User: The target is a DUF190 domain-containing protein from Bacteroidota, possibly just one domain of it. Its sequence is: MQQVQAQIFIDKSDFHQARPVYDFIMQFLLVHKVNGATALTGVMGFGKHQQMKRPNELFSFDEPPMLITFIDEAAKVKAVLTLLRQEYTGGLIITHPVDLF

The starting design is a 79-residue minibinder: GRYGNYVILPLVKLKLSDDGKHIIILGKVVVLDKNGNMIKAYRGYDVVPVNSPYLDKAIADLLDELERKAEEYVKELEQ

Predicted starting complex, target first:
Amino acid sequence: MQQVQAQIFIDKSDFHQARPVYDFIMQFLLVHKVNGATALTGVMGFGKHQQMKRPNELFSFDEPPMLITFIDEAAKVKAVLTLLRQEYTGGLIITHPVDLF
Amino acid sequence: GRYGNYVILPLVKLKLSDDGKHIIILGKVVVLDKNGNMIKAYRGYDVVPVNSPYLDKAIADLLDELERKAEEYVKELEQ
């Protein structure tokens, strides 16, 4: 079966309603039984408004950017991301085919 | 407050959730050394409905939790 990696770029400080976005997404992936997922914390980043986030400054409440990634069969990745986008429209989501070793 | 050569500084930021129904409370407690440098930070959050009568208590409880962690850290440094 064709394998696809999904990558979801978000800010750790963002909320989806009353929950942190990263917690909402990781739970969403777990409930939809993807084979596994990893959340990675970045050091820094900027988005389309080109404003640098600075989480290490004393008075800053910025949090680091995050990347959530998972790999599964292409049909499952498409189905799960389609459902996710019905509830959550933020962040950047990209997919690409991969070869497992 | 002051703990030997260290300062424990609590900070709070409030923001409104995207749906407008909740206040998101972001807490940060920082440990400063004698030169004013940040050497440790503890972060947390809480969420209450807008117009909740418990907003002040939620802020206080969040900061108390983070301050306890900061106090434990400073006690280990003083050893």

Where on the target does it sit?

Model: The structures are models, and every effect on binding is an estimate that no experiment has tested. The site centers on two target loops, one carrying F15 and the other L58, F59 and F61. Three binder strands cover them. Binder I24 and Y45 rest on target F15, binder L11 meets target F59 and F61, and binder L26 spans both loops. Binder K15, K28 and R43 hydrogen-bond to the target's backbone.

User: In the first step, do V30M and Y45L strengthen the binder's hold on the target?

Model: No, predicted binding gets weaker. Binder V30 lies against target L58, and binder Y45 against target F15 and P20. The variant cannot be placed reliably, so its contacts are unknown. Either mutation may disturb a hydrophobic fit, and the starting design stays the running best.

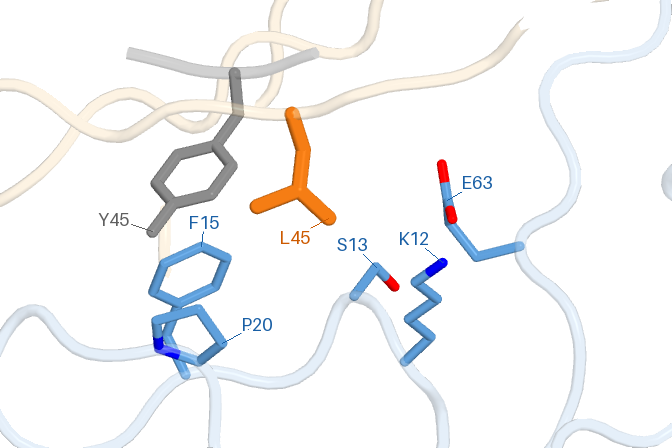
Binder Y45L near target F15 and P20, with the old side chain gray, the new one orange and target residues blue. Throughout, dashed lines are the polar contacts of just the one model drawn; the text counts only contacts that most of the models share.

User: Claim: the K15L, I24F, R43I variant is a better binder than the running best. Agree or disagree?

Model: Disagree; it is predicted to bind worse, and its position is uncertain. Leucine and isoleucine side chains cannot replace the hydrogen bonds from binder K15 to target S13, or from binder R43 to target P55 and D62. Phenylalanine might also crowd target F15.

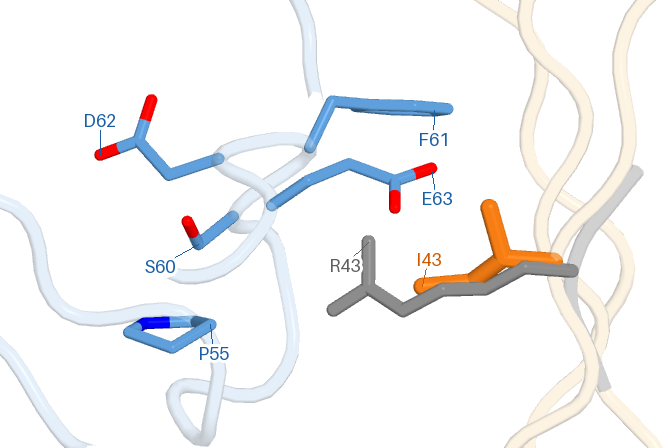
Binder R43I beside target P55, D62 and E63.

User: If the running best acquires K15E, L26P and R43M, which direction does binding move?

Model: Downward, by prediction, with no dependable model of the complex. Binder L26 normally touches target F15 and F61 from the second strand. Proline lacks the backbone NH that pairs strands and could distort the sheet, though the two lost positive charges may also matter.

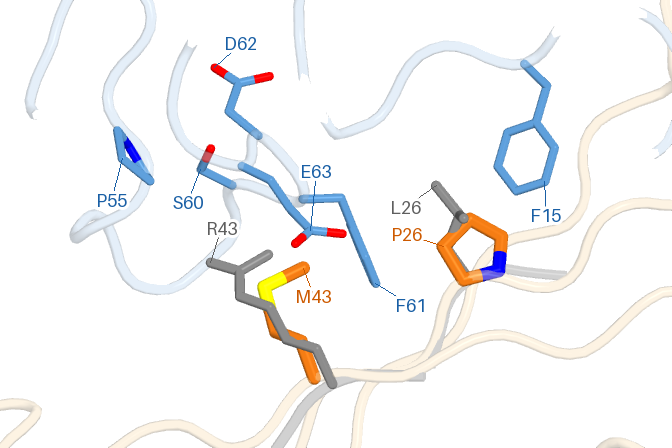
Binder R43M and L26P with target F15, F61 and D62.

User: Do V12T and M38S make this a weaker binder?

Model: No, computed binding is about unchanged. Binder position 12 grazes target F61 either way. Binder M38 reaches from a loop to target N56 and L58, while the shorter serine makes no lasting contact, so that packing seems dispensable. Neither mutation is kept.

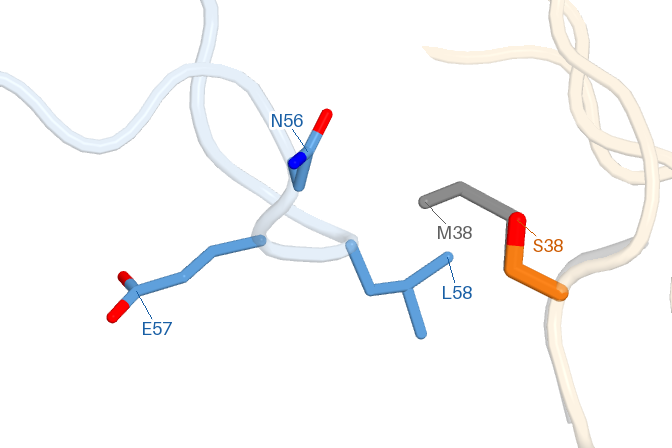
Binder M38S near target N56, E57 and L58.

User: Is binding preserved in the D19N, I24M variant?

Model: No, it is predicted to be reduced. Binder D19 only brushes target Q17, whereas binder I24 sits on target F15. No clear binding arrangement emerges, but trading a branched, strand-favoring side chain for flexible methionine is a plausible cost.

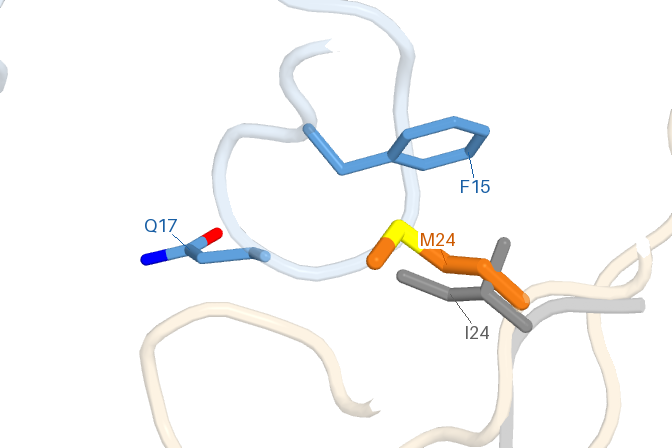
Binder I24M beside target F15 and Q17.

User: Do L32F and Y45F tighten the hold on the target?

Model: No, modeled binding stays roughly where it is, and both are left behind. Binder F32 leans on target L58 more than leucine does, and binder L11 now reaches it too, without evident benefit. Binder F45 keeps target F15 and P20, suggesting that the tyrosine hydroxyl adds little.

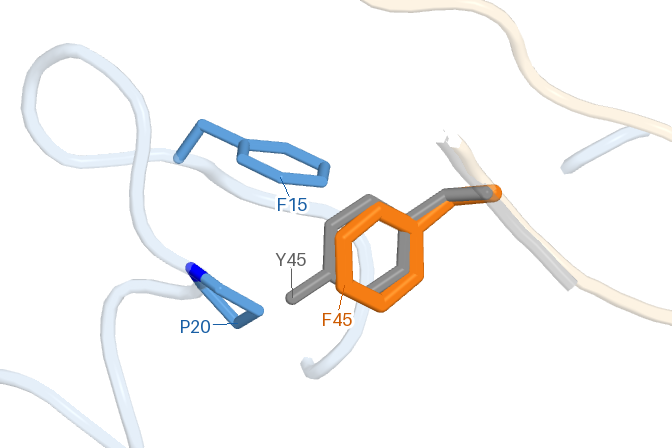
Binder Y45F with target F15 and P20.

User: Claim: V12I with K15M beats the running best. Agree or disagree?

Model: Disagree; the prediction is about equal, so neither is adopted. Binder I12 still only skims target F61. Methionine at binder position 15 gives up both the hydrogen bond to target S13 and the packing on target F15, so neither appears essential here.

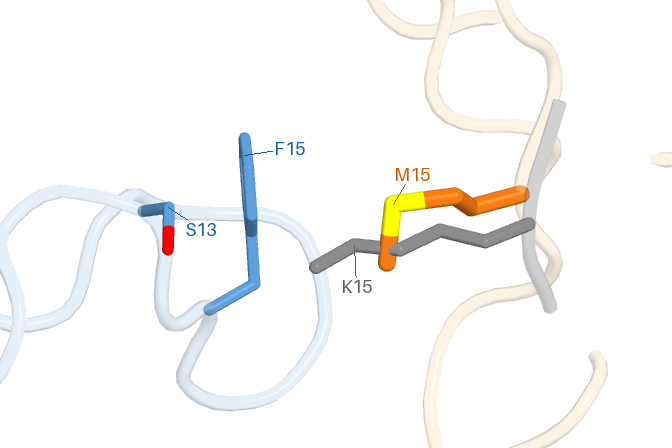
Binder K15M near target S13 and F15.

User: Suppose the running best acquires V12I and R43L. Which way does binding go?

Model: Probably nowhere; the prediction stays flat. Binder I12 remains marginal, and binder L43 loses arginine's hydrogen bonds to the backbone of target P55 and D62. Meanwhile, binder S17 and D19 settle against target Q17. Either those bonds are worth little or the new contacts compensate. The starting design still stands.

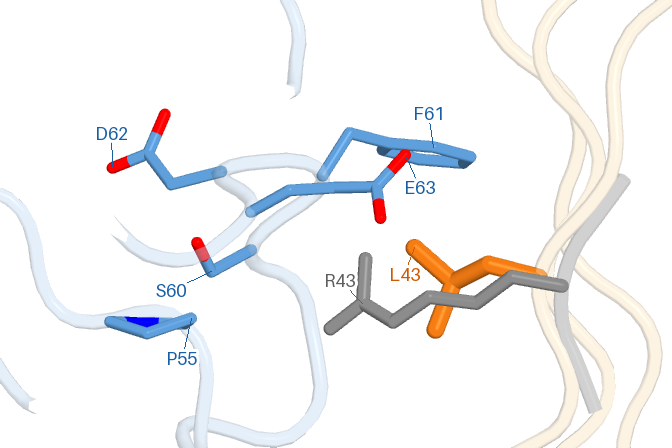
Binder R43L with target P55, F61, D62 and E63.

User: Do H22W, R43Y and Y45M weaken the binder?

Model: No, they make a much stronger one by prediction, and it becomes the running best. Binder W22 covers target Q17 as well as A18. Binder Y43 exchanges arginine's hydrogen bonds for packing on target F61 and D62, and binder M45 keeps target F15 while trading P20 for S13. Elsewhere, binder K13 gains a salt bridge to target E63, binder L11 reaches target L58, and binder V47 leaves target A18. Broad aromatic faces may suit these loops, but no single mutation can take the credit.

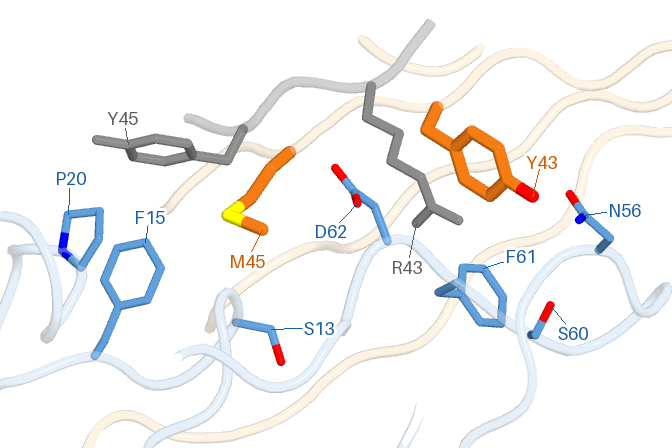
Binder R43Y and Y45M with target S13, F15, F61 and D62.

User: Is binding preserved when V12E and I24L are added?

Model: No, predicted binding falls sharply, and the variant has no trustworthy placement. Leucine branches differently from binder I24 and may fit target F15 poorly. Glutamate adds a charge at binder position 12, which hardly meets the target, and might unsettle that strand.

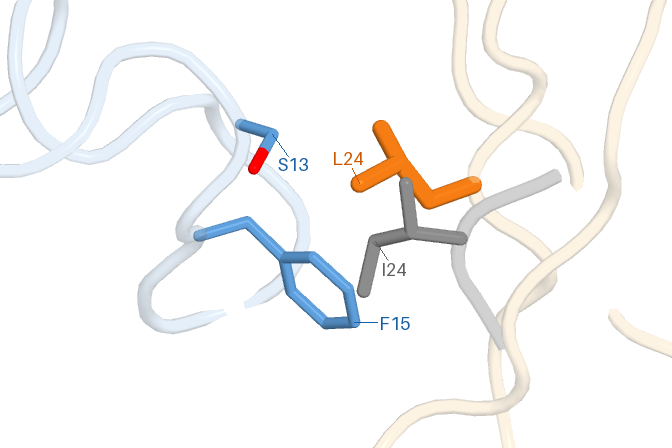
Binder I24L beside target S13 and F15.

User: Do L11D and D19E strengthen the binder's grip?

Model: No, it is expected to be far weaker. Binder L11 nestles among target L58, F59 and F61, and binder D19 touches target Q17. The new contacts are unresolved, but burying aspartate in that hydrophobic cluster is probably costlier than lengthening an acidic loop residue.

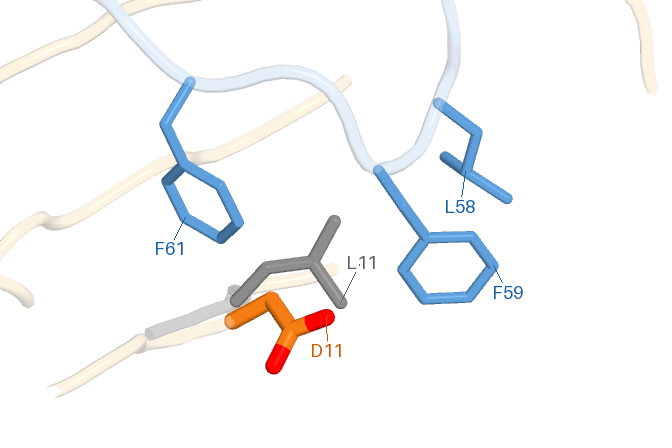
Binder L11D, laid onto the earlier design's pose, with target L58, F59 and F61.

User: Claim: L11V with G27S improves on the running best. Agree or disagree?

Model: Disagree; computed binding is worse. Binder V11 retains target F59 and F61 but loses L58, and binder K13 stops packing against target E63. Binder position 27 has only a glancing contact with target F61, before and after. Valine's shorter reach may be responsible, although serine could contribute.

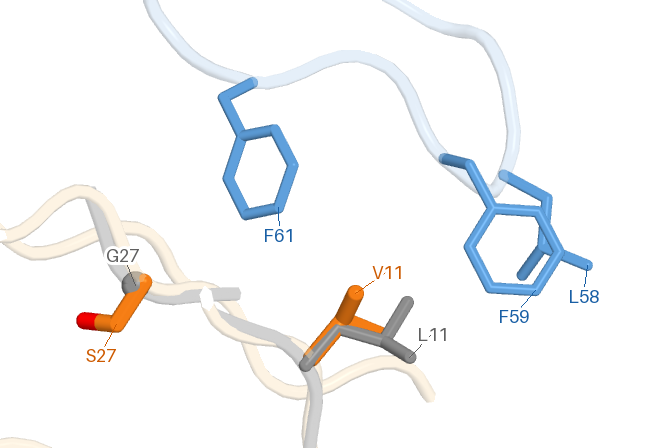
Binder L11V and G27S near target L58, F59 and F61.

User: If the running best takes on G1S and D18Y, where does binding move?

Model: Upward, the prediction says, and both carry forward. Binder position 1 has no stable contact either way. Binder D18 engages target F15, H16 and Q17. Tyrosine keeps a hydrogen bond to target H16, adds one involving backbone with target D14, and spreads over target D14 to H16 and onto Y88, T89 and G90. That wider footprint likely explains the gain. Binder I24 also picks up target D14, and binder V47 regains target A18, while binder K15 loses its links to target S13 and D14.

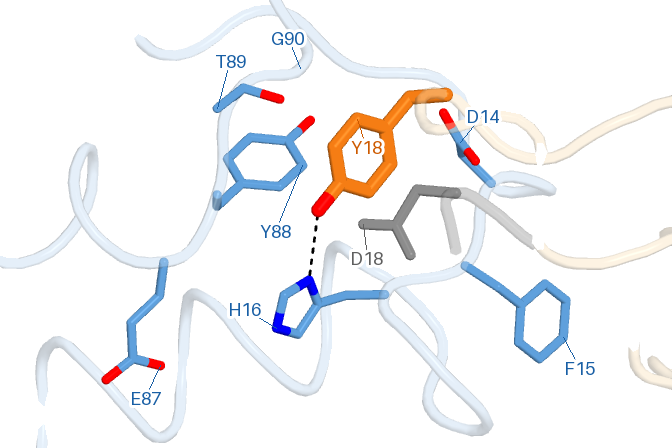
Binder D18Y with target D14, H16, Y88, T89 and G90.

User: Do Y43L and M45Y make it a weaker binder?

Model: Yes, far weaker in the model, with no convincing bound arrangement. This step removes binder Y43's ring from target F61 and D62 and replaces binder M45 against target S13 and F15. The same leucine and tyrosine pairing merely matches the start in the V12I, R43L variant, which suggests that Y43, M45 or both underpin the later gain.

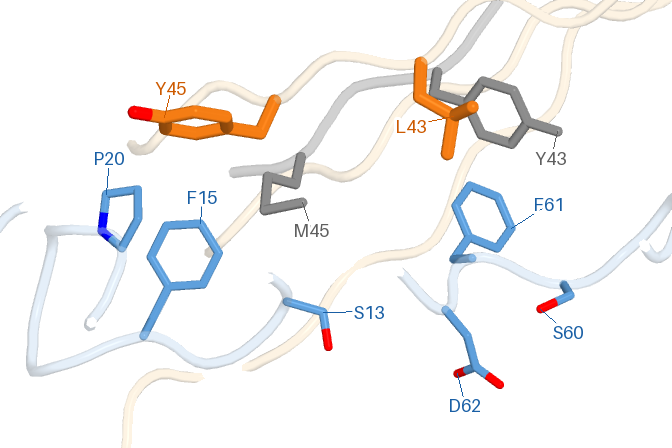
Binder M45Y and Y43L near target S13, F15, F61 and D62.

User: Does binding hold up in the L11I, Y18E, I24Y variant?

Model: No, it is predicted to drop steeply, and the new contacts cannot be read. Glutamate removes binder Y18's ring from target Y88 to G90, tyrosine adds bulk against target D14 and F15, and isoleucine changes the shape facing target L58, F59 and F61. Any of these could hurt.

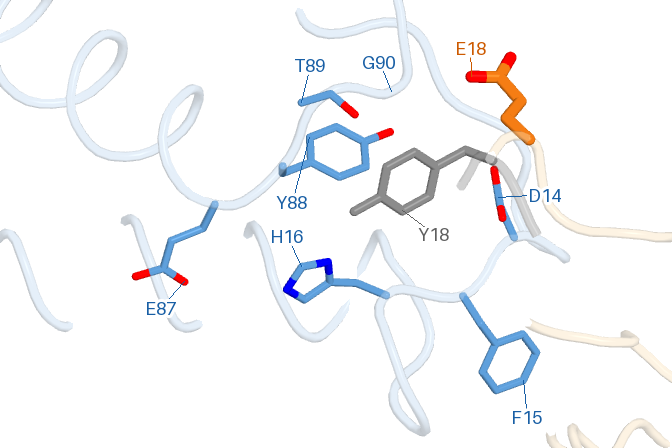
Binder Y18E, overlaid on the earlier design's pose, with target H16, Y88, T89 and G90.

User: Do Y18F, I24V and M45Q strengthen binding?

Model: No, modeled binding gets much weaker. Binder F18 still reaches target Y88 to G90 and has a backbone hydrogen bond with target F15, but loses those to target D14 and H16. Binder V24 and Q45 keep target F15 while dropping D14 and S13, respectively. Binder K15 switches its salt bridge from target E63 to D14. Several small losses along one target loop may add up.

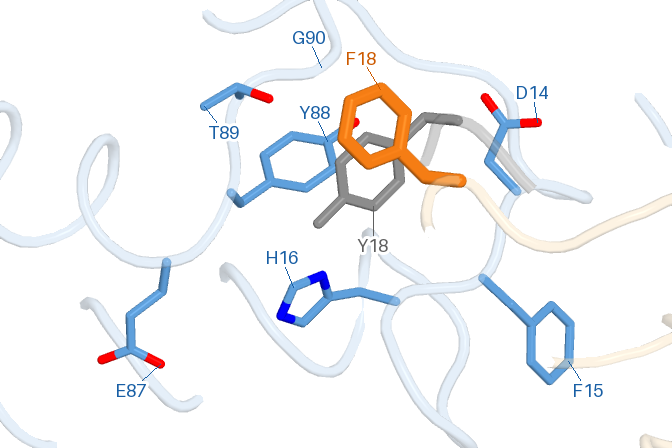
Binder Y18F beside target D14, F15, H16 and Y88.

User: Claim: the I24R, V30L variant binds better than the running best. Agree or disagree?

Model: Disagree; it is predicted to bind far worse and finds no settled position. Arginine puts a long, charged side chain where binder I24 meets target D14 and F15. Pairing with the aspartate is conceivable, but disrupted packing may outweigh it. Leucine could also crowd binder V30's place on target L58.

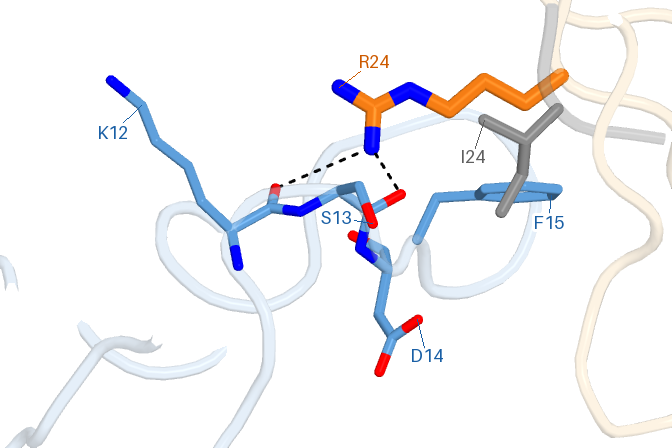
Binder I24R near target D14 and F15.

User: Imagine the running best gains V47A and K69E. Which direction does binding take?

Model: Upward, according to the model, making this the running best. Binder A47 keeps target F15 but releases A18, and binder M45 gains target P20. Binder position 69, on the helix, makes no persistent target contact with either charge. Alanine may give methionine room, or overall charge may matter; the contacts don't clearly explain the gain.

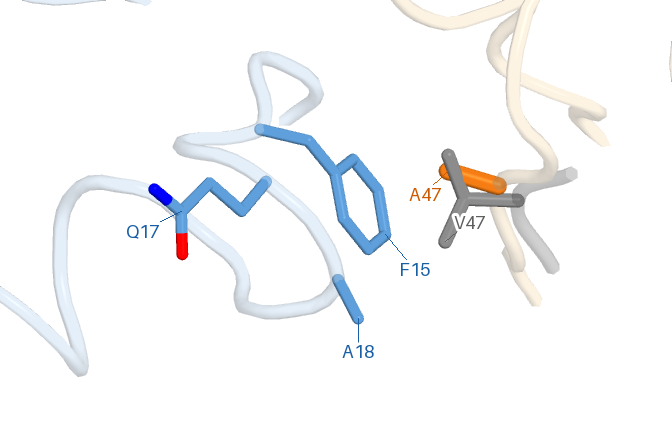
Binder V47A with target F15, Q17 and A18.

User: Do Y18T and A47W leave the binder weaker?

Model: Yes, much weaker by prediction, and the complex is poorly defined. Threonine is probably too short to span target H16 and Y88 as binder Y18 does, while tryptophan may overfill the space beside target F15. Both are dropped.

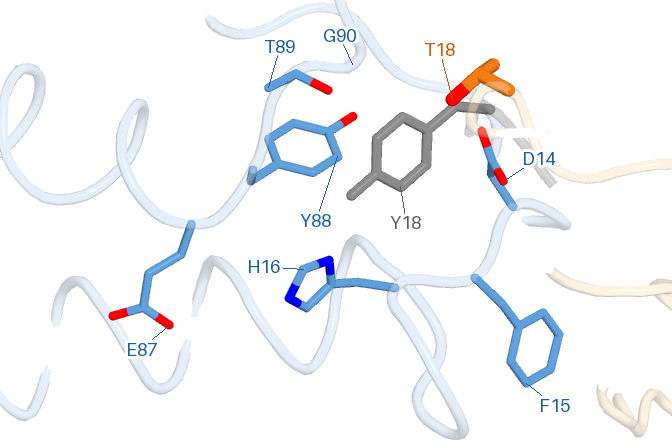
Binder Y18T, placed on the earlier design's pose, with target D14, H16 and Y88.

User: Which design comes out best overall?

Model: The one carrying G1S, D18Y, H22W, R43Y, Y45M, V47A and K69E. It is predicted to bind far better than the start, with a confidently modeled interface. Its sequence is: SRYGNYVILPLVKLKLSYDGKWIIILGKVVVLDKNGNMIKAYYGMDAVPVNSPYLDKAIADLLDELEREAEEYVKELEQ

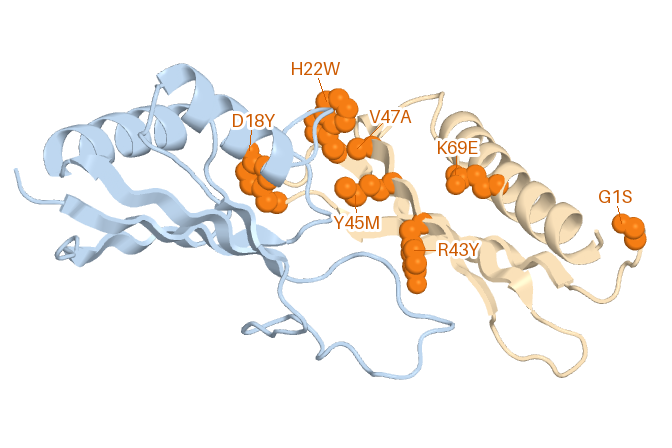
The whole final complex, with the target pale blue, the binder pale orange and side chains that differ from the start as orange spheres.

User: What does this target want from a binder?

Model: The predictions favor close hydrophobic packing around target F15 and F61, bordered by aromatic residues. On the binder, that means I24, M45 and a small A47 around target F15, with L11, L26 and Y43 around target F61. Binder W22 covers target Q17 and A18, and binder Y18 combines hydrogen bonding with a reach to target Y88 through G90. Binder K13 and K15 pair with target E63, and binder K28, never varied, hydrogen-bonds to the backbone of target E57, L58 and S60.

Binder positions 15, 32 and 38 appear tolerant, at least in the starting design. The predictions disfavor variants with a shorter or charged residue at binder position 11, proline at 26, tryptophan at 47, or a replacement for Y18 or I24. Each of those mutations comes with others, so the individual preferences remain inferences.